Minibinder design against a protein-tyrosine-phosphatase

A tryptophan on a loop marks this site on a protein-tyrosine-phosphatase from the Terrabacteria group. The site also includes a pair of loop tyrosines, a cluster of aspartates, and a stretch running from a glutamine to a lysine. All structures and effects on binding here are computed, not measured.

Target sequence: MSAPTPITVLFVCMGNICRSPMAEAVFRHLVQEAGLADRIVIDSAGTGGWHAGEPPHRGTLAVLQRHGISADGQVARQITKADFANFTYIVAMDADNLRDLRMHDPRGCRTRLLLDYAPTTRTREVPDPYYSGGFDEVYALVTAGCQGLLAEIRREHGF

Starting binder: RSDDDELRAELNVFHARRMFRMIRDGNGNEVVVRDLLDVLRELVDSGHTDTAIDVIEEMERRMQ

Backbone model:
């Protein structure tokens, strides 16, 4: 008996150095704590490509380190067409990310804002700390969204 | 491969337009300007020089 097909989650922001690698790391941490690492495949990508090959932003690494969360091995990349076929959950950080993704995904079925999974937060979009700072606020929002996403995945797939 | 090149170029055009709009609307700063230059260079480096020039010409028209 082979292992069940994994659930696949892709976090997307503009540059893949601040928000989406933070979400990937936080979500991976939550999935590991839940004992689901064998069941859920997690990655991140950017809608833009000019940071490709870079590690996560220093501010993202610092906030993750303060919370004991690893970002080991994360390297920025731009999204590909194969990502739309390979990932069940494609999770955008803000409305611009979502629009860009939906314009190039004709089926559009699982592309949602991260904070749609955390309906009690004050905002629907994760602000971009690259331009304005605020990595701790972004971490709090990202964590809330990732917690809600994991809960939804558990409910949908019977974990 | 060429399918991903076209996807990426289209996304980069959207990014350039957004950054220009931020600058024009008074919401730009040095970081936004640097990112605009980076995305235009990425278009050139990926072999989409004519597209980068078209975007630059569009920006010039919108400044008038």
């Amino acid at each position: 008996m082979s292992a069940p097909t994994p659930i696949t989650v892709l976090f997307v922001c503009m540059g893949n150095i601040c928000r989406s690698p933070m979400a990937e790391a936080v979500f991976r941490h939550l999935v590991q704590e839940a004992g689901l690492a064998d069941r859920i495949v997690i990655d991140s990508a950017g809608t833009g490509g000019w940071h490709a090959g870079e590690p996560p932003h220093r501010g993202t690494l610092a906030v993750l380190q303060r919370h004991g969360i690893s970002a080991d091995g994360q390297v920025a990349r731009q999204i590909t067409k194969a990502d739309f076929a390979n990932f069940t959950y494609i999770v955008a950080m803000d409305a611009d990310n979502l629009r860009d993704l939906r314009m190039h995904d004709p089926r559009g079925c699982r592309t949602r804002l991260l904070l749609d999974y955390a309906p009690t937060t004050r905002t629907r979009e994760v602000p971009d700390p690259y331009y304005s700072g605020g990595f701790d606020e972004v971490y709090a929002l990202v964590t809330a969204g990732c917690q809600g996403l994991l809960a939804e995945i558990r409910r949908e797939h019977g974990f | 491969r060429s399918d991903d090149d076209e996807l990426r170029a289209e996304l980069n055009v959207f990014h350039a337009r957004r950054m220009f709009r931020m600058i024009r609307d008074g919401n730009g700063n040095e970081v936004v300007v640097r990112d605009l230059l980076d995305v235009l260079r990425e278009l050139v480096d990926s072999g989409h020089t004519d597209t980068a020039i078209d975007v630059i010409e569009e920006m010039e028209r919108r400044m008038q």

The binder meets the target with two helices, the first supplying most of the interface. Each design makes replacements in the template, meaning the best binder so far.

Design 1. Tyrosine in place of Arg18 is a predicted loss. From the first helix, the arginine forms salt bridges with the target's Asp96 and Asp100, despite lying near its Arg99. The variant cannot be placed reliably, but a neutral ring would presumably forfeit those charge pairs.

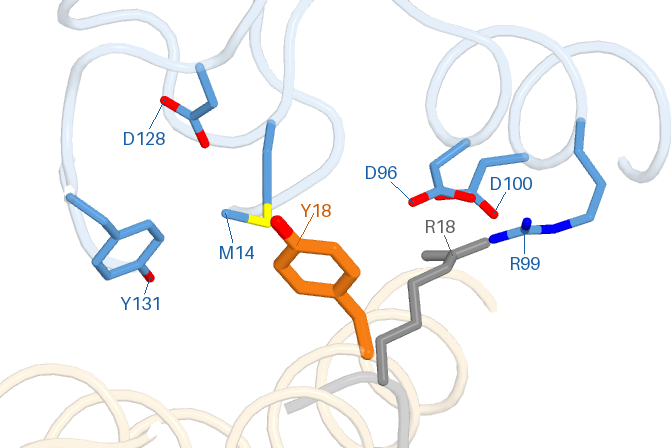
Tyrosine (orange) in place of Arg18 (gray), with target residues in blue, including Asp96, Arg99 and Asp100. In every panel, a dashed line is a polar contact in that particular model; some don't hold up in repeat predictions, and the text doesn't count them.

Design 2. Alanine in place of Asp3, with isoleucine in place of Arg18, ranks far worse. Asp3 normally rests against the target's Lys81. No dependable pose emerges. Losing the positive charge at position 18 may again matter, though the two effects cannot be separated.

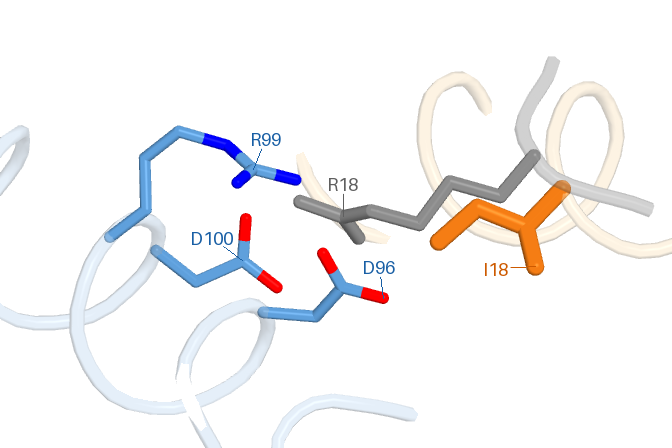
Isoleucine in place of Arg18, beside target Asp96, Arg99 and Asp100.

Design 3. Phenylalanine in place of Arg8 is predicted to diminish binding. This first-helix arginine lies against the target's Gln78 and hydrogen-bonds to its backbone. A phenyl ring cannot donate that bond, a plausible cause, although the new pose is uncertain.

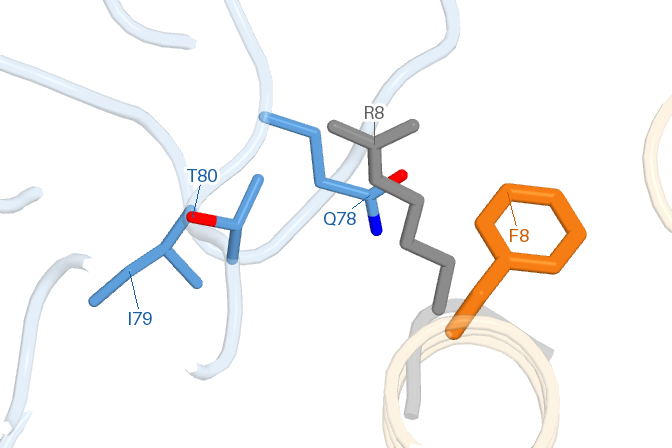
Phenylalanine in place of Arg8, near target Gln78, Ile79 and Thr80.

Design 4. Asparagine in place of Asp3 leaves the ranking essentially unchanged, and the template stays. Both side chains lean on the target's Lys81, suggesting that a similarly sized neutral group serves about as well as the acid.

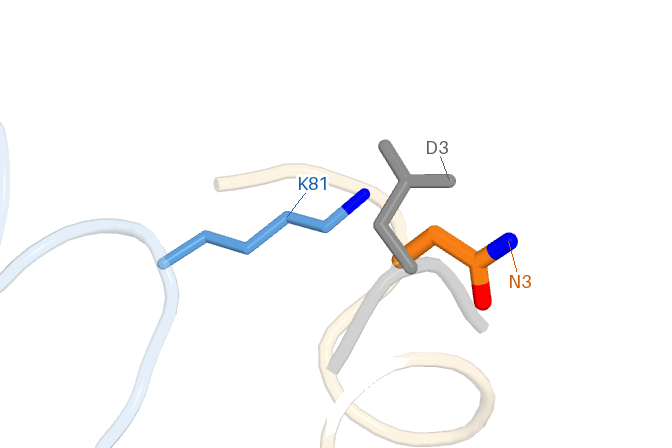
Asparagine in place of Asp3, next to target Lys81.

Design 5. Threonine in place of Leu11 is expected to reduce affinity sharply. The leucine, midway along the first helix, nestles among the target's Thr47, Asp100 and His104. Threonine gives no trustworthy pose; being shorter, polar and branched near the backbone, it probably fills that space poorly.

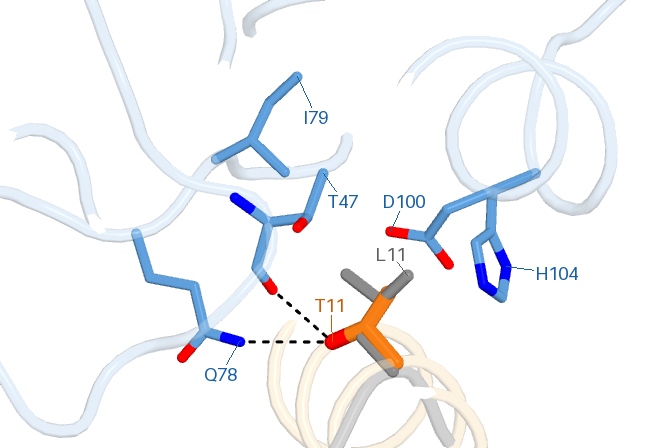
Threonine in place of Leu11, among target residues including Thr47, Asp100 and His104.

Design 6. Glutamine in place of Arg8 brings a large predicted gain and enters the template. Still touching the target's Gln78, the residue now hydrogen-bonds to it through the binder's backbone and also bonds to the backbone of target Ile79. The shorter amide seems well matched to this loop. Elsewhere, binder Asn12 bonds to the backbone of target Gly49, and binder Glu42 meets target Gly49 and Trp50, while binder His15 loses its bond to the backbone of target Thr47.

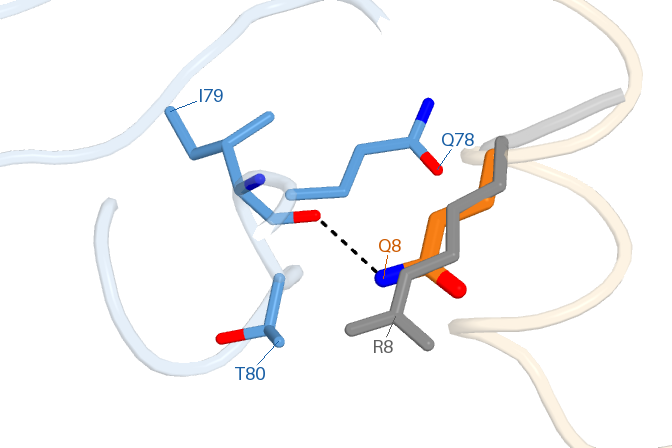
Glutamine in place of Arg8, alongside target Gln78, Ile79 and Thr80.

Design 7. With asparagine in place of Asp3 and isoleucine in place of Leu11, the binder underperforms badly in silico. Its position on the target is unresolved. Since the asparagine alone is neutral in design 4, suspicion falls on isoleucine, whose branching may not fit where leucine does.

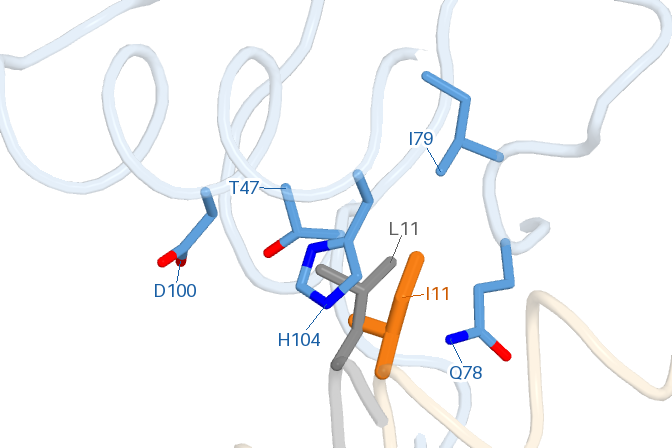
Isoleucine in place of Leu11, with target Thr47, Asp100 and His104 among its neighbours.

Design 8. Serine in place of Gln8, together with glutamine in place of Glu42, ranks worse. Serine hydrogen-bonds to the target's Gln78 but loses the packing there and the bond to its Ile79, probably for lack of reach. On the second helix, Gln42 touches target Gly49 but not Trp50, and binder Asn12 loses its bond to Gly49. Either replacement could be responsible.

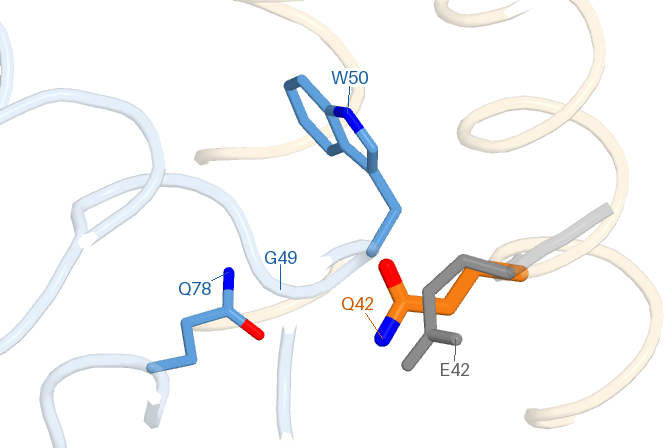
Glutamine in place of Glu42, near target Gly49, Trp50 and Gln78.

Design 9. Methionine in place of Gln8 and asparagine in place of Val39 produce a large predicted loss. Methionine lacks the amide that bonds to the target's Ile79, and asparagine puts a polar group where the second-helix valine touches target Trp50. Without a reliable pose, both explanations remain tentative.

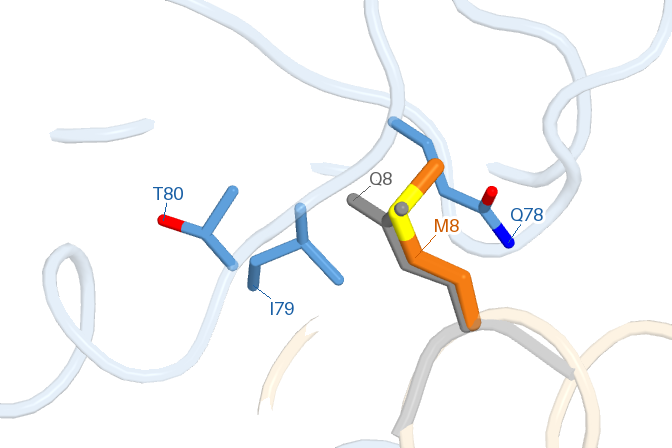
Methionine in place of Gln8, beside target Gln78, Ile79 and Thr80.

Design 10. Asparagine in place of Asp4, paired with aspartate in place of His15, is predicted to boost binding, and both are carried forward. Asn4 preserves the contact with target Thr80 and the bond to the backbone of target Lys81. Asp15 keeps hydrogen bonds to the target's Thr47 and Gly48 and contact with its Met14 and Trp50, but no longer packs against Thr47 and sits near the like-charged target Asp100. Binder Phe14, Arg18 and Met22 newly touch target Asp100, Met14 and Tyr131, respectively, while binder Glu42 leaves Trp50. The first helix may settle more closely, though neither replacement can be credited alone.

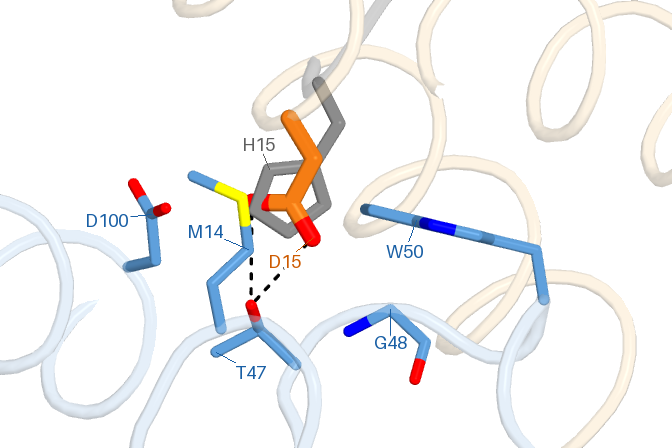
Aspartate in place of His15, amid target Met14, Thr47, Gly48, Trp50 and Asp100.

Design 11. Alanine in place of Val32 underperforms in silico. This second-helix position still touches the target's Tyr131, and binder Asn29 gains a bond to that tyrosine's backbone. The smaller side chain likely covers less of the ring.

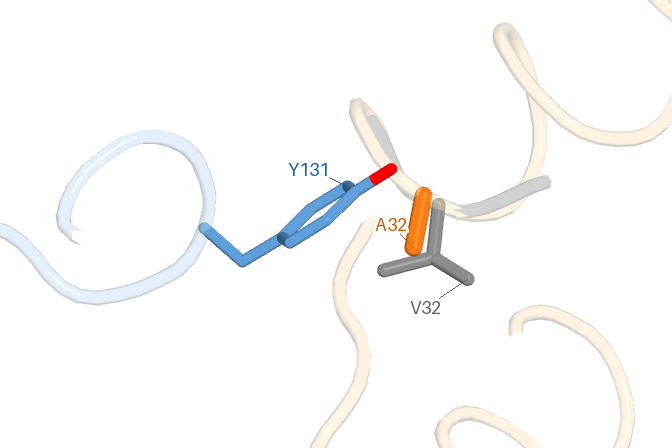
Alanine in place of Val32, next to target Tyr131.

Design 12. Leucine in place of Asp3 is expected to reduce affinity. Leucine only grazes the target's Lys81, and binder Leu11 loses contact with target Thr47. Given that asparagine is tolerated, this end of the helix appears to prefer a small polar residue.

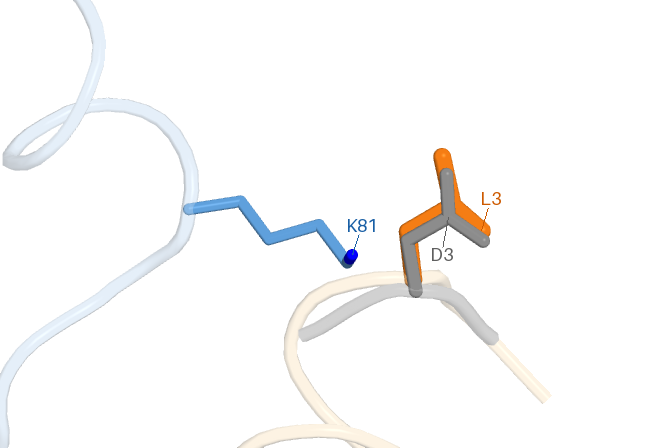
Leucine in place of Asp3, with target Lys81.

Design 13. Glutamine in place of Asn12 ranks worse. The longer amide keeps the bond to the backbone of target Gly49 and touches its Gly48, but gives up a bond to target Gln78. Binder Arg18 also trades its salt bridge with target Asp100 for one with Asp94, and lies near the target's Arg19 instead of Arg99. The extra length may shift how the first helix sits.

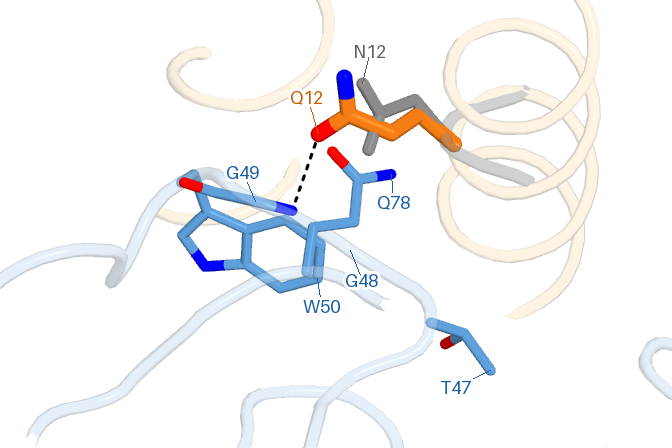
Glutamine in place of Asn12, near target residues including Gly48, Gly49 and Gln78.

Design 14. Asparagine in place of Asp15 makes no appreciable difference in silico, so aspartate stays. The amide removes the like-charge pairing with target Asp100 and retains the target's Thr47 and Trp50 as partners. It loses target Gly48 and Met14, and binder Arg18 also leaves Met14, so these effects may cancel.

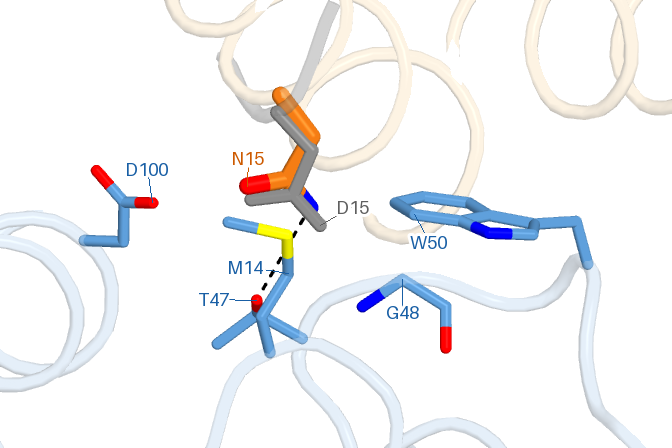
Asparagine in place of Asp15, among target Met14, Thr47, Gly48, Trp50 and Asp100.

Design 15. Tryptophan in place of Met22 gives a predicted loss. Either residue reaches from the first helix to the target's Tyr131, and binder Asp3 and Asn29 even gain hydrogen bonds to target Lys81 and Tyr131, respectively. The contacts do not explain this result.

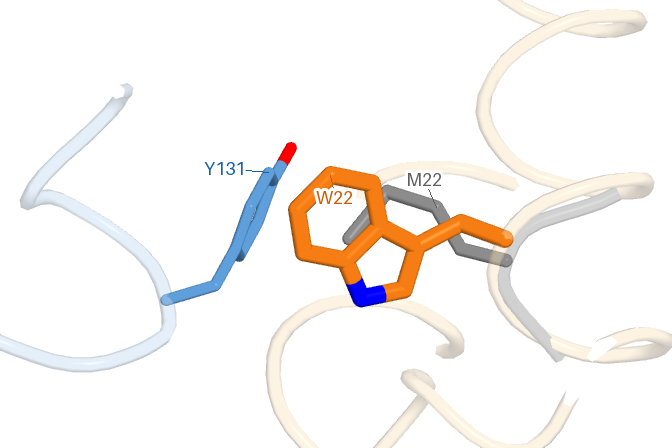
Tryptophan in place of Met22, beside target Tyr131.

Design 16. Methionine in place of Gln8, combined with isoleucine in place of Leu11, is predicted to diminish binding greatly. No credible pose is found. The pair puts at risk both the glutamine's bond to target Ile79 and the leucine's fit against target Thr47 and Asp100. Each replacement features in an earlier large loss, but neither is tested alone.

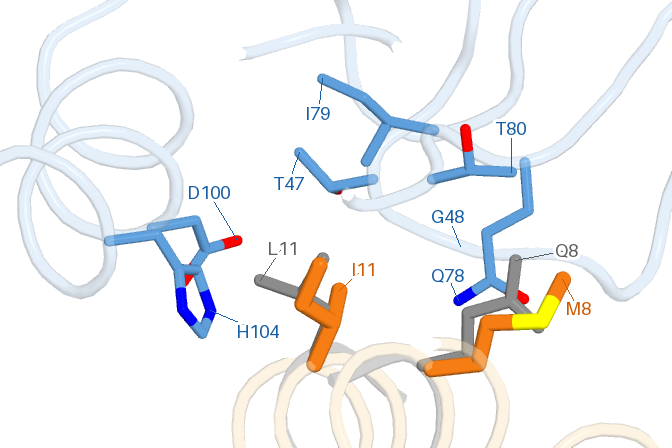
Methionine in place of Gln8 and isoleucine in place of Leu11, with target residues including Thr47, Gln78, Ile79 and Asp100.

Design 17. Phenylalanine in place of Leu7 and lysine in place of Arg18 are together expected to enhance affinity, and both join the template. The ring keeps leucine's contacts with the target's Thr80, Lys81, Phe84 and His104 and adds Ile79. Lysine still touches the target's Met14 and Asp96, forms salt bridges with Asp94 and Asp96 instead of Asp96 and Asp100, and avoids its Arg99. Fuller packing, reduced repulsion or both could account for the gain.

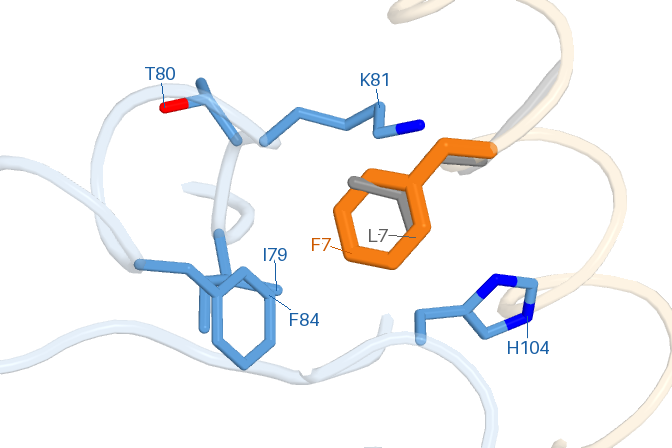
Phenylalanine in place of Leu7, among target Ile79, Thr80, Lys81, Phe84 and His104.

Design 18. Leucine in place of Asn4 ranks far worse. Asparagine rests on the target's Thr80 and bonds to its Lys81 backbone, whereas leucine merely brushes target Gln78. Binder Asn12 also loses its bond to target Gly49. A new salt bridge from binder Arg21 to target Asp96 apparently cannot make up for the missing polar anchor.

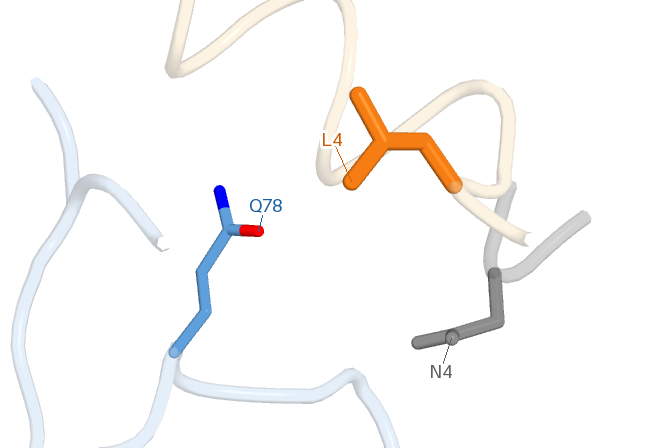
Leucine in place of Asn4 near target Gln78, with the old binder laid onto the new pose.

The best binder overall is design 17, which ranks far better than the start and has a confidently predicted interface. It carries the replacements Asn4, Phe7, Gln8, Asp15 and Lys18.

Final binder: RSDNDEFQAELNVFDARKMFRMIRDGNGNEVVVRDLLDVLRELVDSGHTDTAIDVIEEMERRMQ

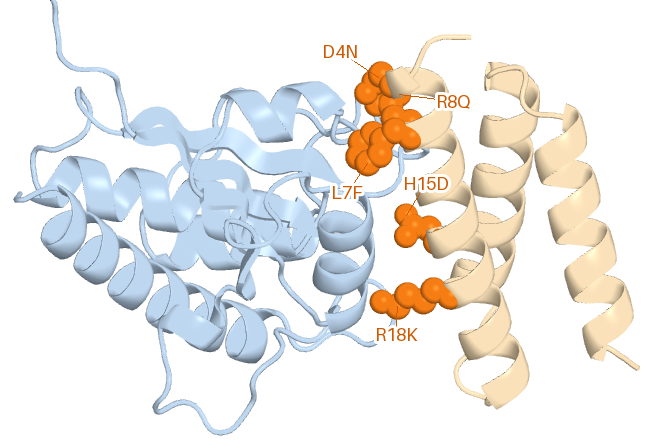
The final complex, with the target pale blue, the binder pale orange and side chains that differ from the start as orange spheres.

The predictions favor a first helix that hydrogen-bonds to the target's backbone through polar side chains of suitable length. Glutamine at binder position 8, facing target Gln78 and Ile79, has the clearest support. Position 4 suits asparagine or aspartate for target Lys81, position 12 asparagine for target Gly49, and position 15 aspartate or asparagine beside target Thr47. Along the same face, the models favor leucine at 11 and a positive charge at 18 for the target's aspartates. Lysine there and phenylalanine at 7, against target Phe84 and His104, are supported only as a pair.

Around the target's aromatic residues, the favored binder keeps Met22 and Val32 on Tyr131 and Val39 on Trp50, while its Asp35, never varied, bonds to both target tyrosines. The predictions argue against hydrophobic replacements at binder positions 3, 4 and 8, threonine and probably isoleucine at 11, a longer amide at 12, an uncharged residue at 18, tryptophan at 22 and alanine at 32.